Biochemist: A tryptophan on one of the target's helices is the landmark of this site. The target is a PemK/MazF family toxin of a type II toxin-antitoxin system from the Terrabacteria group, and the binder is a nanobody, numbered sequentially along its chain.

The target sequence is: MTRGEIWLAEVGRKARPVLILTRREVIDVRRFVTVAEITTSIRGLAAEVELDHGELGLDRPSVVNCDGLHTVAHTSLTRRVGVVDGATMAAVCWAVSYALGC

The starting nanobody is: QVQLVESGGGLVQAGGSLRLSCAASGSISGAYMLGWYRQAPGKQRELVAAIFLNGETAYADSVKGRFTLSRDNAKNTVYLQMNSLKPEDTAVYYCNVRRDSQYWGQGTQVTVSS

Folding the sequences together gives this model.
Amino acid sequence: MTRGEIWLAEVGRKARPVLILTRREVIDVRRFVTVAEITTSIRGLAAEVELDHGELGLDRPSVVNCDGLHTVAHTSLTRRVGVVDGATMAAVCWAVSYALGC
Amino acid sequence: QVQLVESGGGLVQAGGSLRLSCAASGSISGAYMLGWYRQAPGKQRELVAAIFLNGETAYADSVKGRFTLSRDNAKNTVYLQMNSLKPEDTAVYYCNVRRDSQYWGQGTQVTVSS
Repeated sequence: MTRGEIWLAEVGRKARPVLILTRREVIDVRRFVTVAEITTSIRGLAAEVELDHGELGLDRPSVVNCDGLHTVAHTSLTRRVGVVDGATMAAVCWAVSYALGC
Repeated sequence: QVQLVESGGGLVQAGGSLRLSCAASGSISGAYMLGWYRQAPGKQRELVAAIFLNGETAYADSVKGRFTLSRDNAKNTVYLQMNSLKPEDTAVYYCNVRRDSQYWGQGTQVTVSS
């Protein structure tokens, strides 16, 4: 797994799509990875980044919710479903910085 | 609070050029992202080009080397210079500004004929 990939994550009773944010050089040395949730609950907030859901193996219009960051065990990530392009990943990085007040 | 109006769309032959403009009616100086999305018929909206708070730019792989995003702070305007246009660039192009919220224009049609 690497940064920019979309995986299904076991969170509670449901598998949910998440975007991997953790940088490549740390992924294999830490037990946990930080992810942004992907949601169909689109509100138009500043920290939402639109996805091309059809190209990413997602069933419905979706956004990366950069206000919804989670650190999860690697074993919580069950199946890779896609990867965002570099432009979208750049937008996500800036949206995360905005969401965190950095 | 911020209204965005796109212009510069139209019909052009493959290999041609267009320059899109996005004029903002409110301040965009605090925006962390200014950019262009496009939506082709039957497809989802995709990010085409963005400029960030530090001046860094990002482009979709499909447009790198052909499209150039720029801004004019004095005119409160963002531009997308589109060169070497292809039929697959046909889409409605939307301006997007991210500041305290997301702001979107109404879109401008770009049609590239073969």

Structural biologist: That tryptophan is W94, on a helix with A87, A90, A91, A95 and Y98. The nanobody also meets the target's stretch from G44 to H53. All structures and binding effects here come from computation rather than measurement.

Biochemist: What does Y32F do in the nanobody's CDR1?

Structural biologist: It ranks higher and becomes the template, the best design so far. Like tyrosine, phenylalanine nestles against the target's A46, W94, A95 and Y98. The hydrogen bond to the A46 backbone is lost, but binder R98 now supplies one. This largely nonpolar patch seems to need the ring more than the hydroxyl.

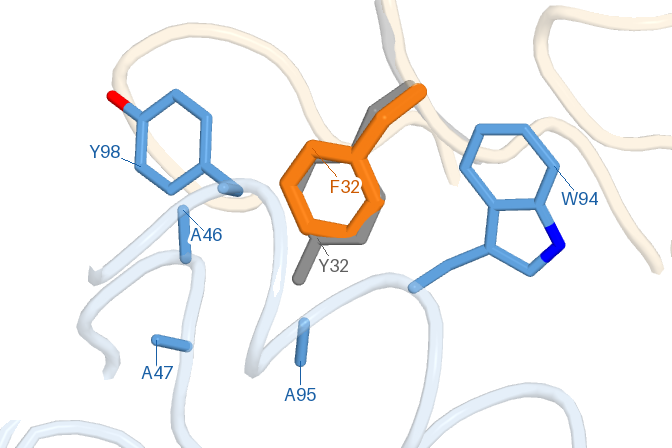
Y32F beside target A46, W94, A95 and Y98, with the old side chain gray, the new one orange and the target blue. The close-ups each come from a single predicted structure, whose polar contacts are dashed; only those that persist from model to model count as bonds in the text.

Biochemist: And A50V with F52N, in CDR2?

Structural biologist: Computed binding goes up, and both swaps join the template. Valine reaches target W94, which alanine did not steadily touch. Asparagine keeps phenylalanine's contact with W94 but gives up A90 and A91. Binder M33 also gains W94, while L53 and N54 leave it, and binder Q102 loses a hydrogen bond to target E50. Repacking around the tryptophan may explain the gain, though neither swap can be credited alone.

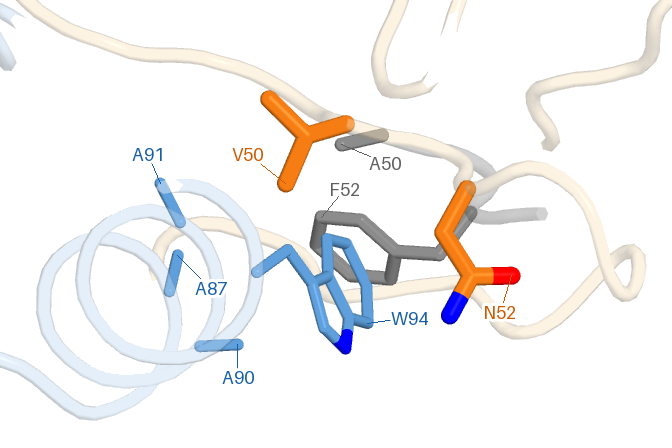
A50V and F52N with target A87, A90, A91 and W94.

Biochemist: What about E56D in CDR2 with R98V in CDR3?

Structural biologist: This mutant is predicted to bind more tightly, so it is the new template. Aspartate stays against target W94. Valine trades arginine's hydrogen bonds to the target's A46 and E48 backbone for a nonpolar contact with A46, and binder R99 loses its backbone bond to target Y98. Those bonds appear dispensable, but the swaps' separate effects are unknown.

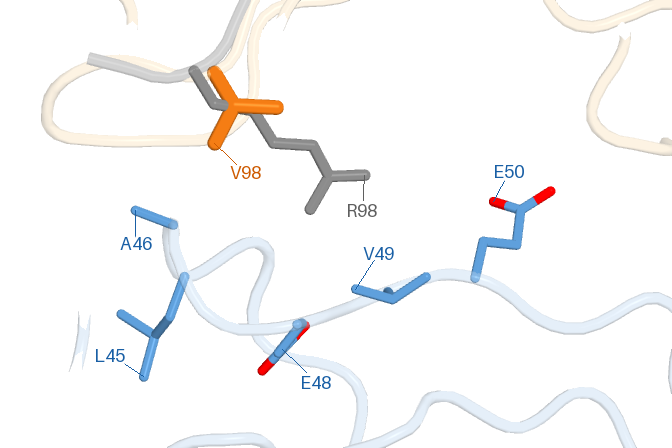
R98V with target L45, A46, E48 and E50.

Biochemist: How does A58V fare in CDR2?

Structural biologist: It ranks lower than the template. Alanine touches only target A87, whereas valine also reaches A90 and W94. Despite the added contact, a branched side chain may crowd the helix.

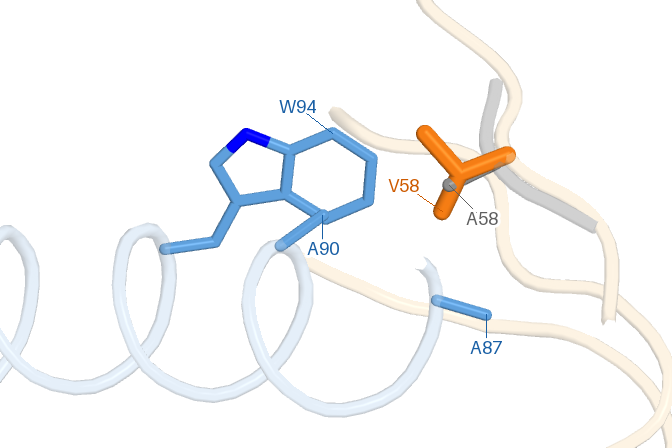
A58V with target A87, A90 and W94.

Biochemist: And S101G, in CDR3?

Structural biologist: Computed binding is about the same, and the template keeps serine. Its hydrogen bond to the target's G44 backbone disappears, with glycine only brushing G44 and A46, so that bond probably contributes little.

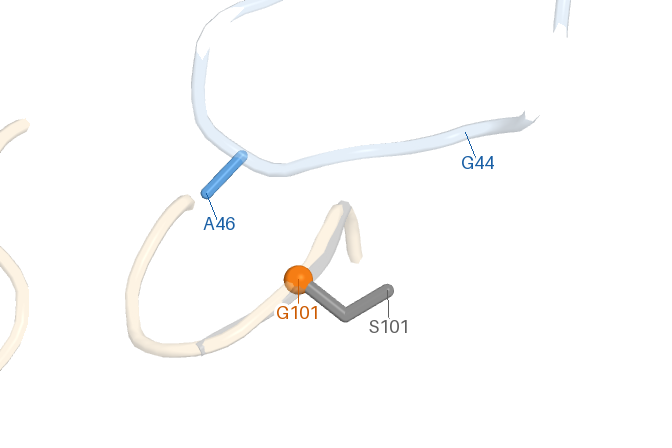
S101G with target G44 and A46.

Biochemist: Suppose V50L is combined with S101D?

Structural biologist: The mutant ranks far lower, and its position on the target is uncertain. In the template, V50 lies against target W94 and S101 bonds to the G44 backbone. Leucine might be too long, or aspartate might put a charge near backbone oxygens, but the two cannot be separated.

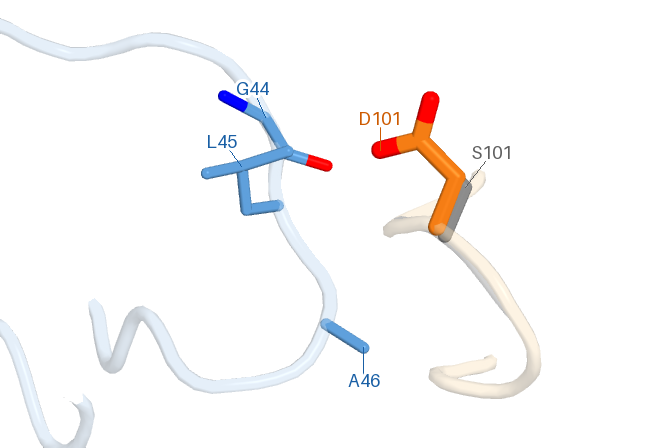
S101D laid onto the template's pose, with target G44, L45 and A46.

Biochemist: What happens with V50S and Y59L in CDR2?

Structural biologist: Computed binding drops sharply, and the nanobody docks differently. Valine's contact with target W94 and tyrosine's light touch on A87 are gone, and neither replacement meets the target steadily. Losing nonpolar surface beside the tryptophan is a plausible cause, though Y59L may contribute.

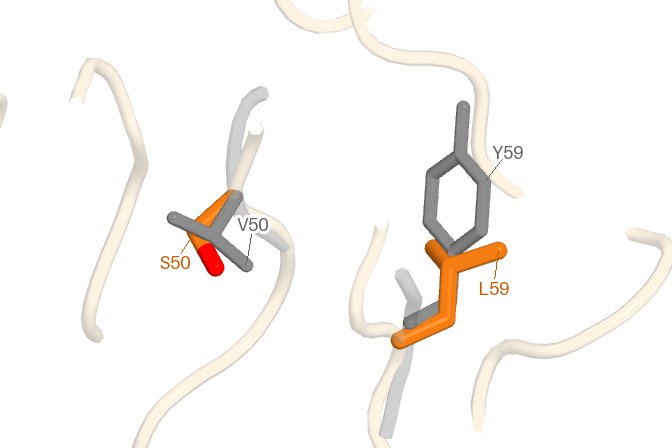
V50S and Y59L, with the template laid onto the mutant's pose and no target residue near enough to draw.

Biochemist: And Q102L, in CDR3?

Structural biologist: It is predicted to bind more weakly. Leucine keeps the backbone-to-backbone bond with target G44 and touches G44 and L45, but it cannot make glutamine's side-chain hydrogen bonds to the L45 and E48 backbone. Binder Q44 gains a bond to target H53, apparently too little to compensate.

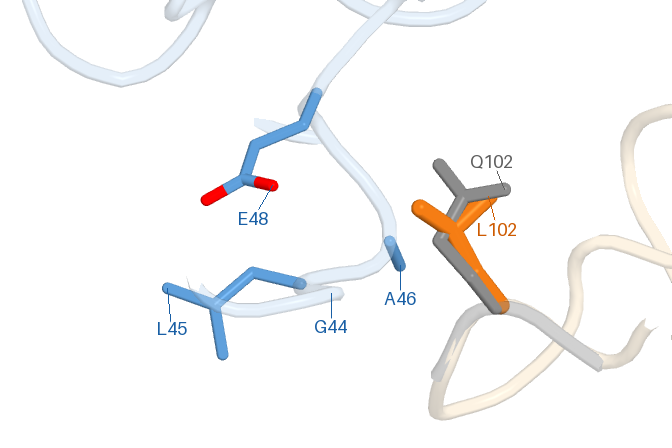
Q102L with target G44, L45, A46 and E48.

Biochemist: How about N52L with R99E?

Structural biologist: That pair ranks far below the template and yields no reliable complex. N52 rests against target W94 in the template, while R99 only grazes A46 and Y98. Either the altered shape beside the tryptophan or the charge reversal in CDR3 could be responsible.

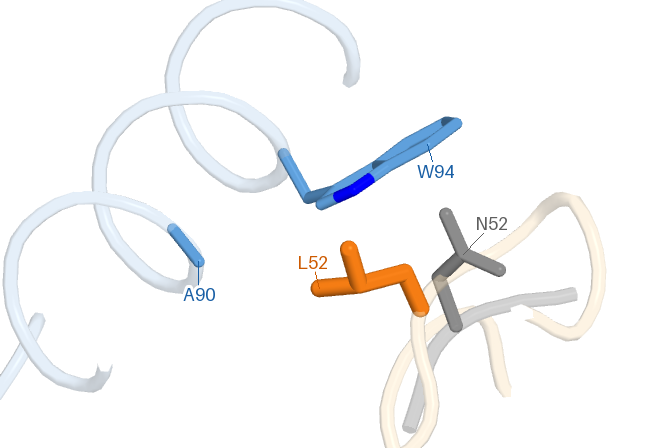
N52L with target A90 and W94.

Biochemist: What do I51Y in CDR2 and D100V in CDR3 do?

Structural biologist: Computed binding falls steeply, with no trustworthy placement. I51 hardly meets target W94, and D100 only skims A46 and Y98, so the contacts do not explain it. The swaps may disturb the binder's own loops.

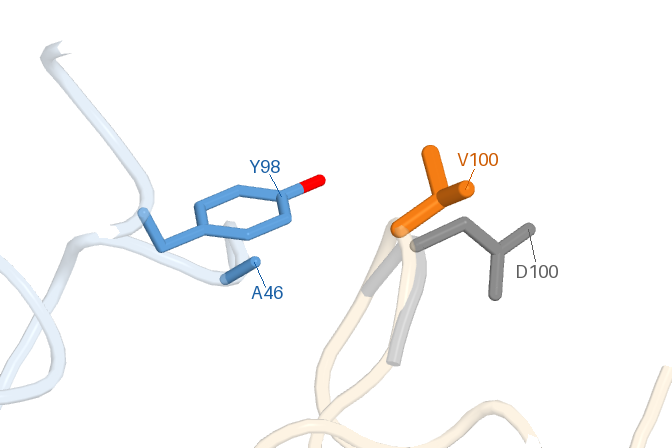
D100V with target A46 and Y98.

Biochemist: And D56E together with Y59N?

Structural biologist: The ranking is essentially unchanged, so the template stays. Glutamate touches target W94 more lightly than aspartate, and asparagine brushes A87 as tyrosine did. Both positions seem to have some latitude.

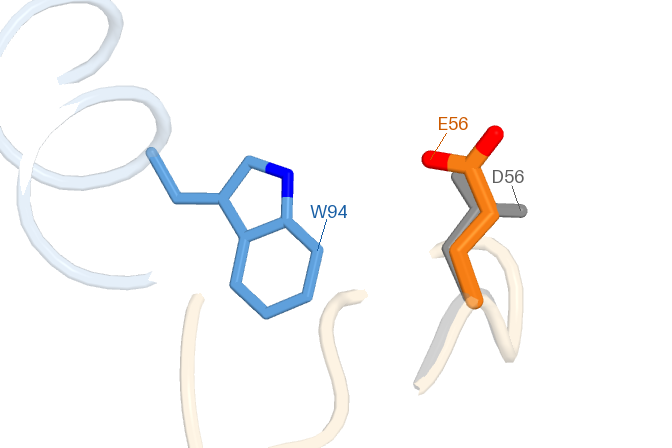
D56E with target W94.

Biochemist: What about D100H?

Structural biologist: The mutant is predicted to bind much more weakly. Aspartate was marginal to the interface, whereas histidine meets target I42 and E50 and hydrogen-bonds to E50. Binder V50 gains target A87, but in the framework R45 loses its salt bridge to E50, Q44 leaves target H53, and E46 moves away from the like-charged target D52. The new contacts seem to come at the cost of the framework's hold.

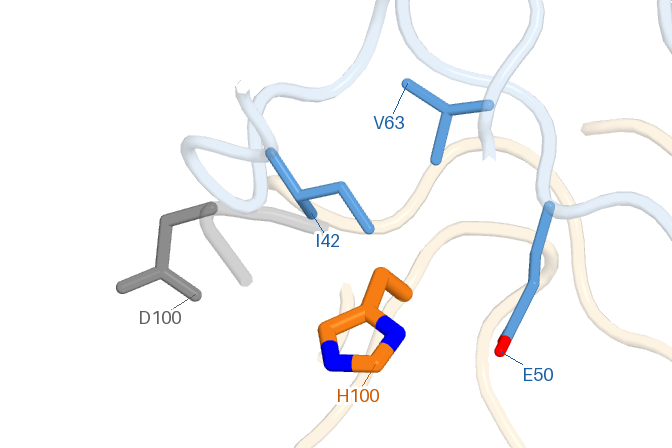
D100H with target I42, E50 and V63, the template laid onto the mutant's pose.

Biochemist: How does Q102D compare?

Structural biologist: It ranks far lower, without a dependable binding position. Glutamine's amide can donate hydrogen bonds to the target's L45 and E48 backbone. Aspartate is shorter, cannot donate, and would bring negative charge near E48, which may be why it fares worse than leucine.

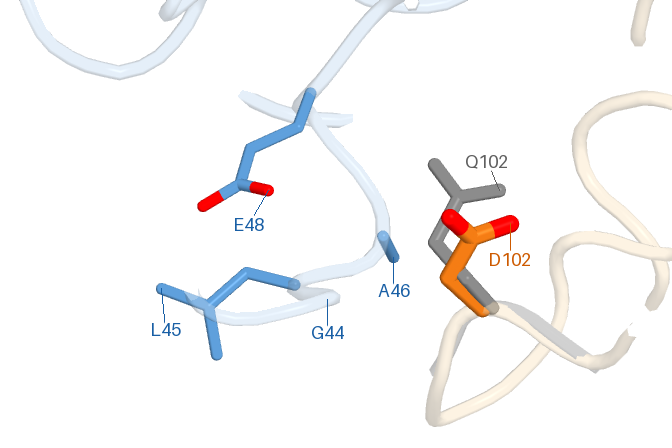
Q102D laid onto the template's pose, with target G44, L45, A46 and E48.

Biochemist: And F32I paired with N52W?

Structural biologist: Computed binding goes down a long way, and no convincing arrangement emerges. Isoleucine removes the flat ring that sits among target A46, W94, A95 and Y98, while tryptophan adds considerable bulk where N52 meets W94. Either could spoil the fit.

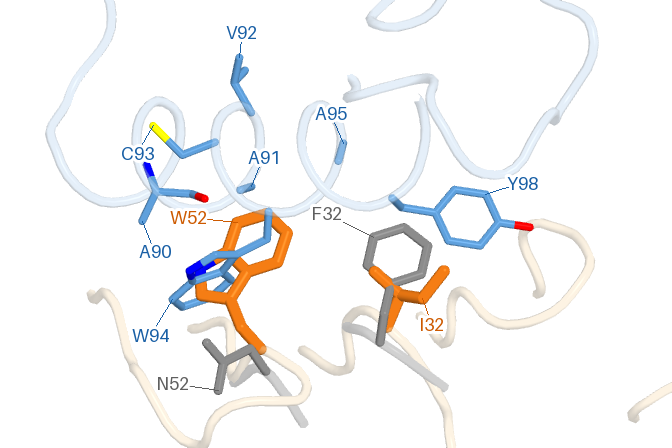
F32I and N52W laid onto the template's pose, with target A90, A91, W94, A95 and Y98.

Biochemist: What comes of A58P with R99G?

Structural biologist: Much weaker binding is predicted, and the docking is unresolved. A58 sits against target A87, and R99 lightly touches A46 and Y98. Proline constrains the backbone and glycine loosens it, so either might reshape the binding surface.

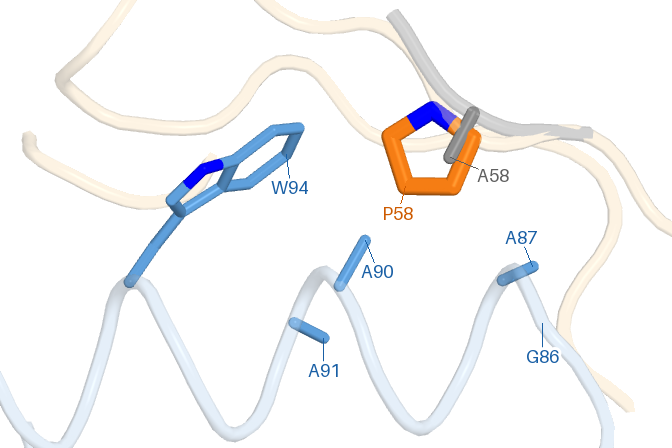
A58P laid onto the template's pose, with target A87, A90, A91 and W94.

Biochemist: And A58L?

Structural biologist: It ranks far lower, with no secure placement. Alanine fits against target A87, valine ranks lower, and the larger leucine lower still. That trend suggests there is little room against the helix.

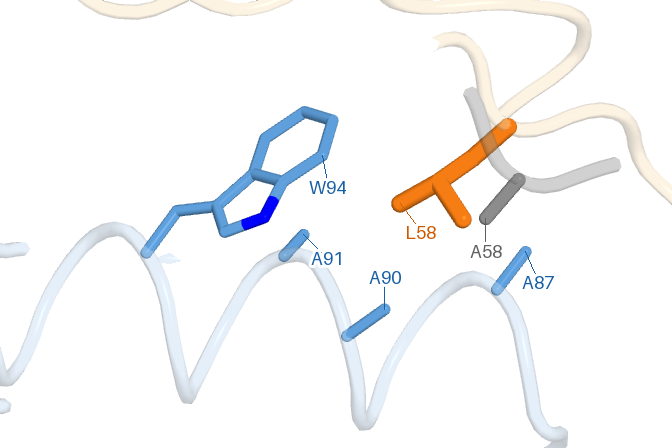
A58L with target A87, A90, A91 and W94.

Biochemist: What does N52L do by itself?

Structural biologist: Computed binding plunges, and the complex is again uncertain, so this swap does not need R99E to do harm. It replaces the amide beside target W94 with a branched hydrocarbon. Since the starting design accommodates phenylalanine here, nonpolar character alone is an unlikely cause. Leucine's shape, perhaps alongside binder V50, may be the problem.

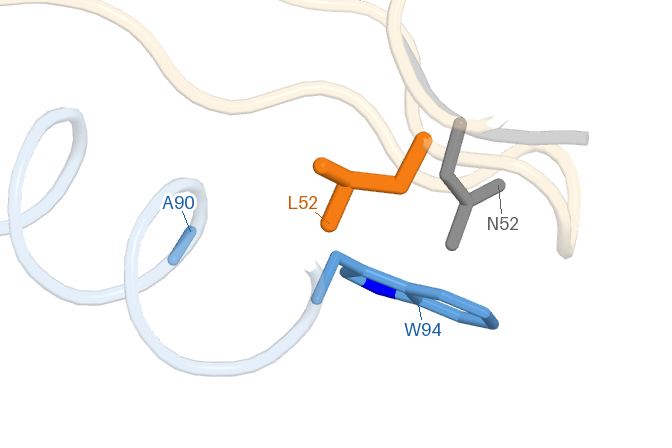
N52L with target A90 and W94.

Biochemist: Which design comes out best overall?

Structural biologist: The template carrying Y32F, A50V, F52N, E56D and R98V. It ranks far higher than the start, and its interface is predicted with confidence.

Its sequence is: QVQLVESGGGLVQAGGSLRLSCAASGSISGAFMLGWYRQAPGKQRELVAVINLNGDTAYADSVKGRFTLSRDNAKNTVYLQMNSLKPEDTAVYYCNVVRDSQYWGQGTQVTVSS

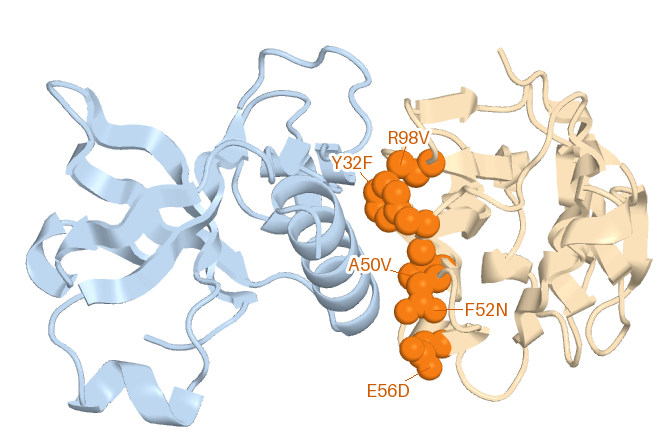
The final complex, with the target pale blue, the nanobody pale orange and the side chains that differ from the start as orange spheres.

Biochemist: So what does this target want from a binder?

Structural biologist: The predictions favor a close fit around target W94. On the binder, that means phenylalanine at 32, with M33, valine at 50 and asparagine at 52 also meeting the tryptophan, and a small alanine at 58 against target A87. In CDR3, they favor glutamine at 102 to bond with the target's backbone, and the best design has a compact valine at 98 against target A46. The framework adds a salt bridge from R45 to target E50. Binder positions 56, 59 and 101 tolerate some change.

They disfavor larger side chains at 58, leucine at 52, histidine at 100, and leucine or especially aspartate at 102. Leucine or serine at 50 and isoleucine at 32 are also suspect, though they appear only in paired swaps. Here, fit seems to matter more than extra contact.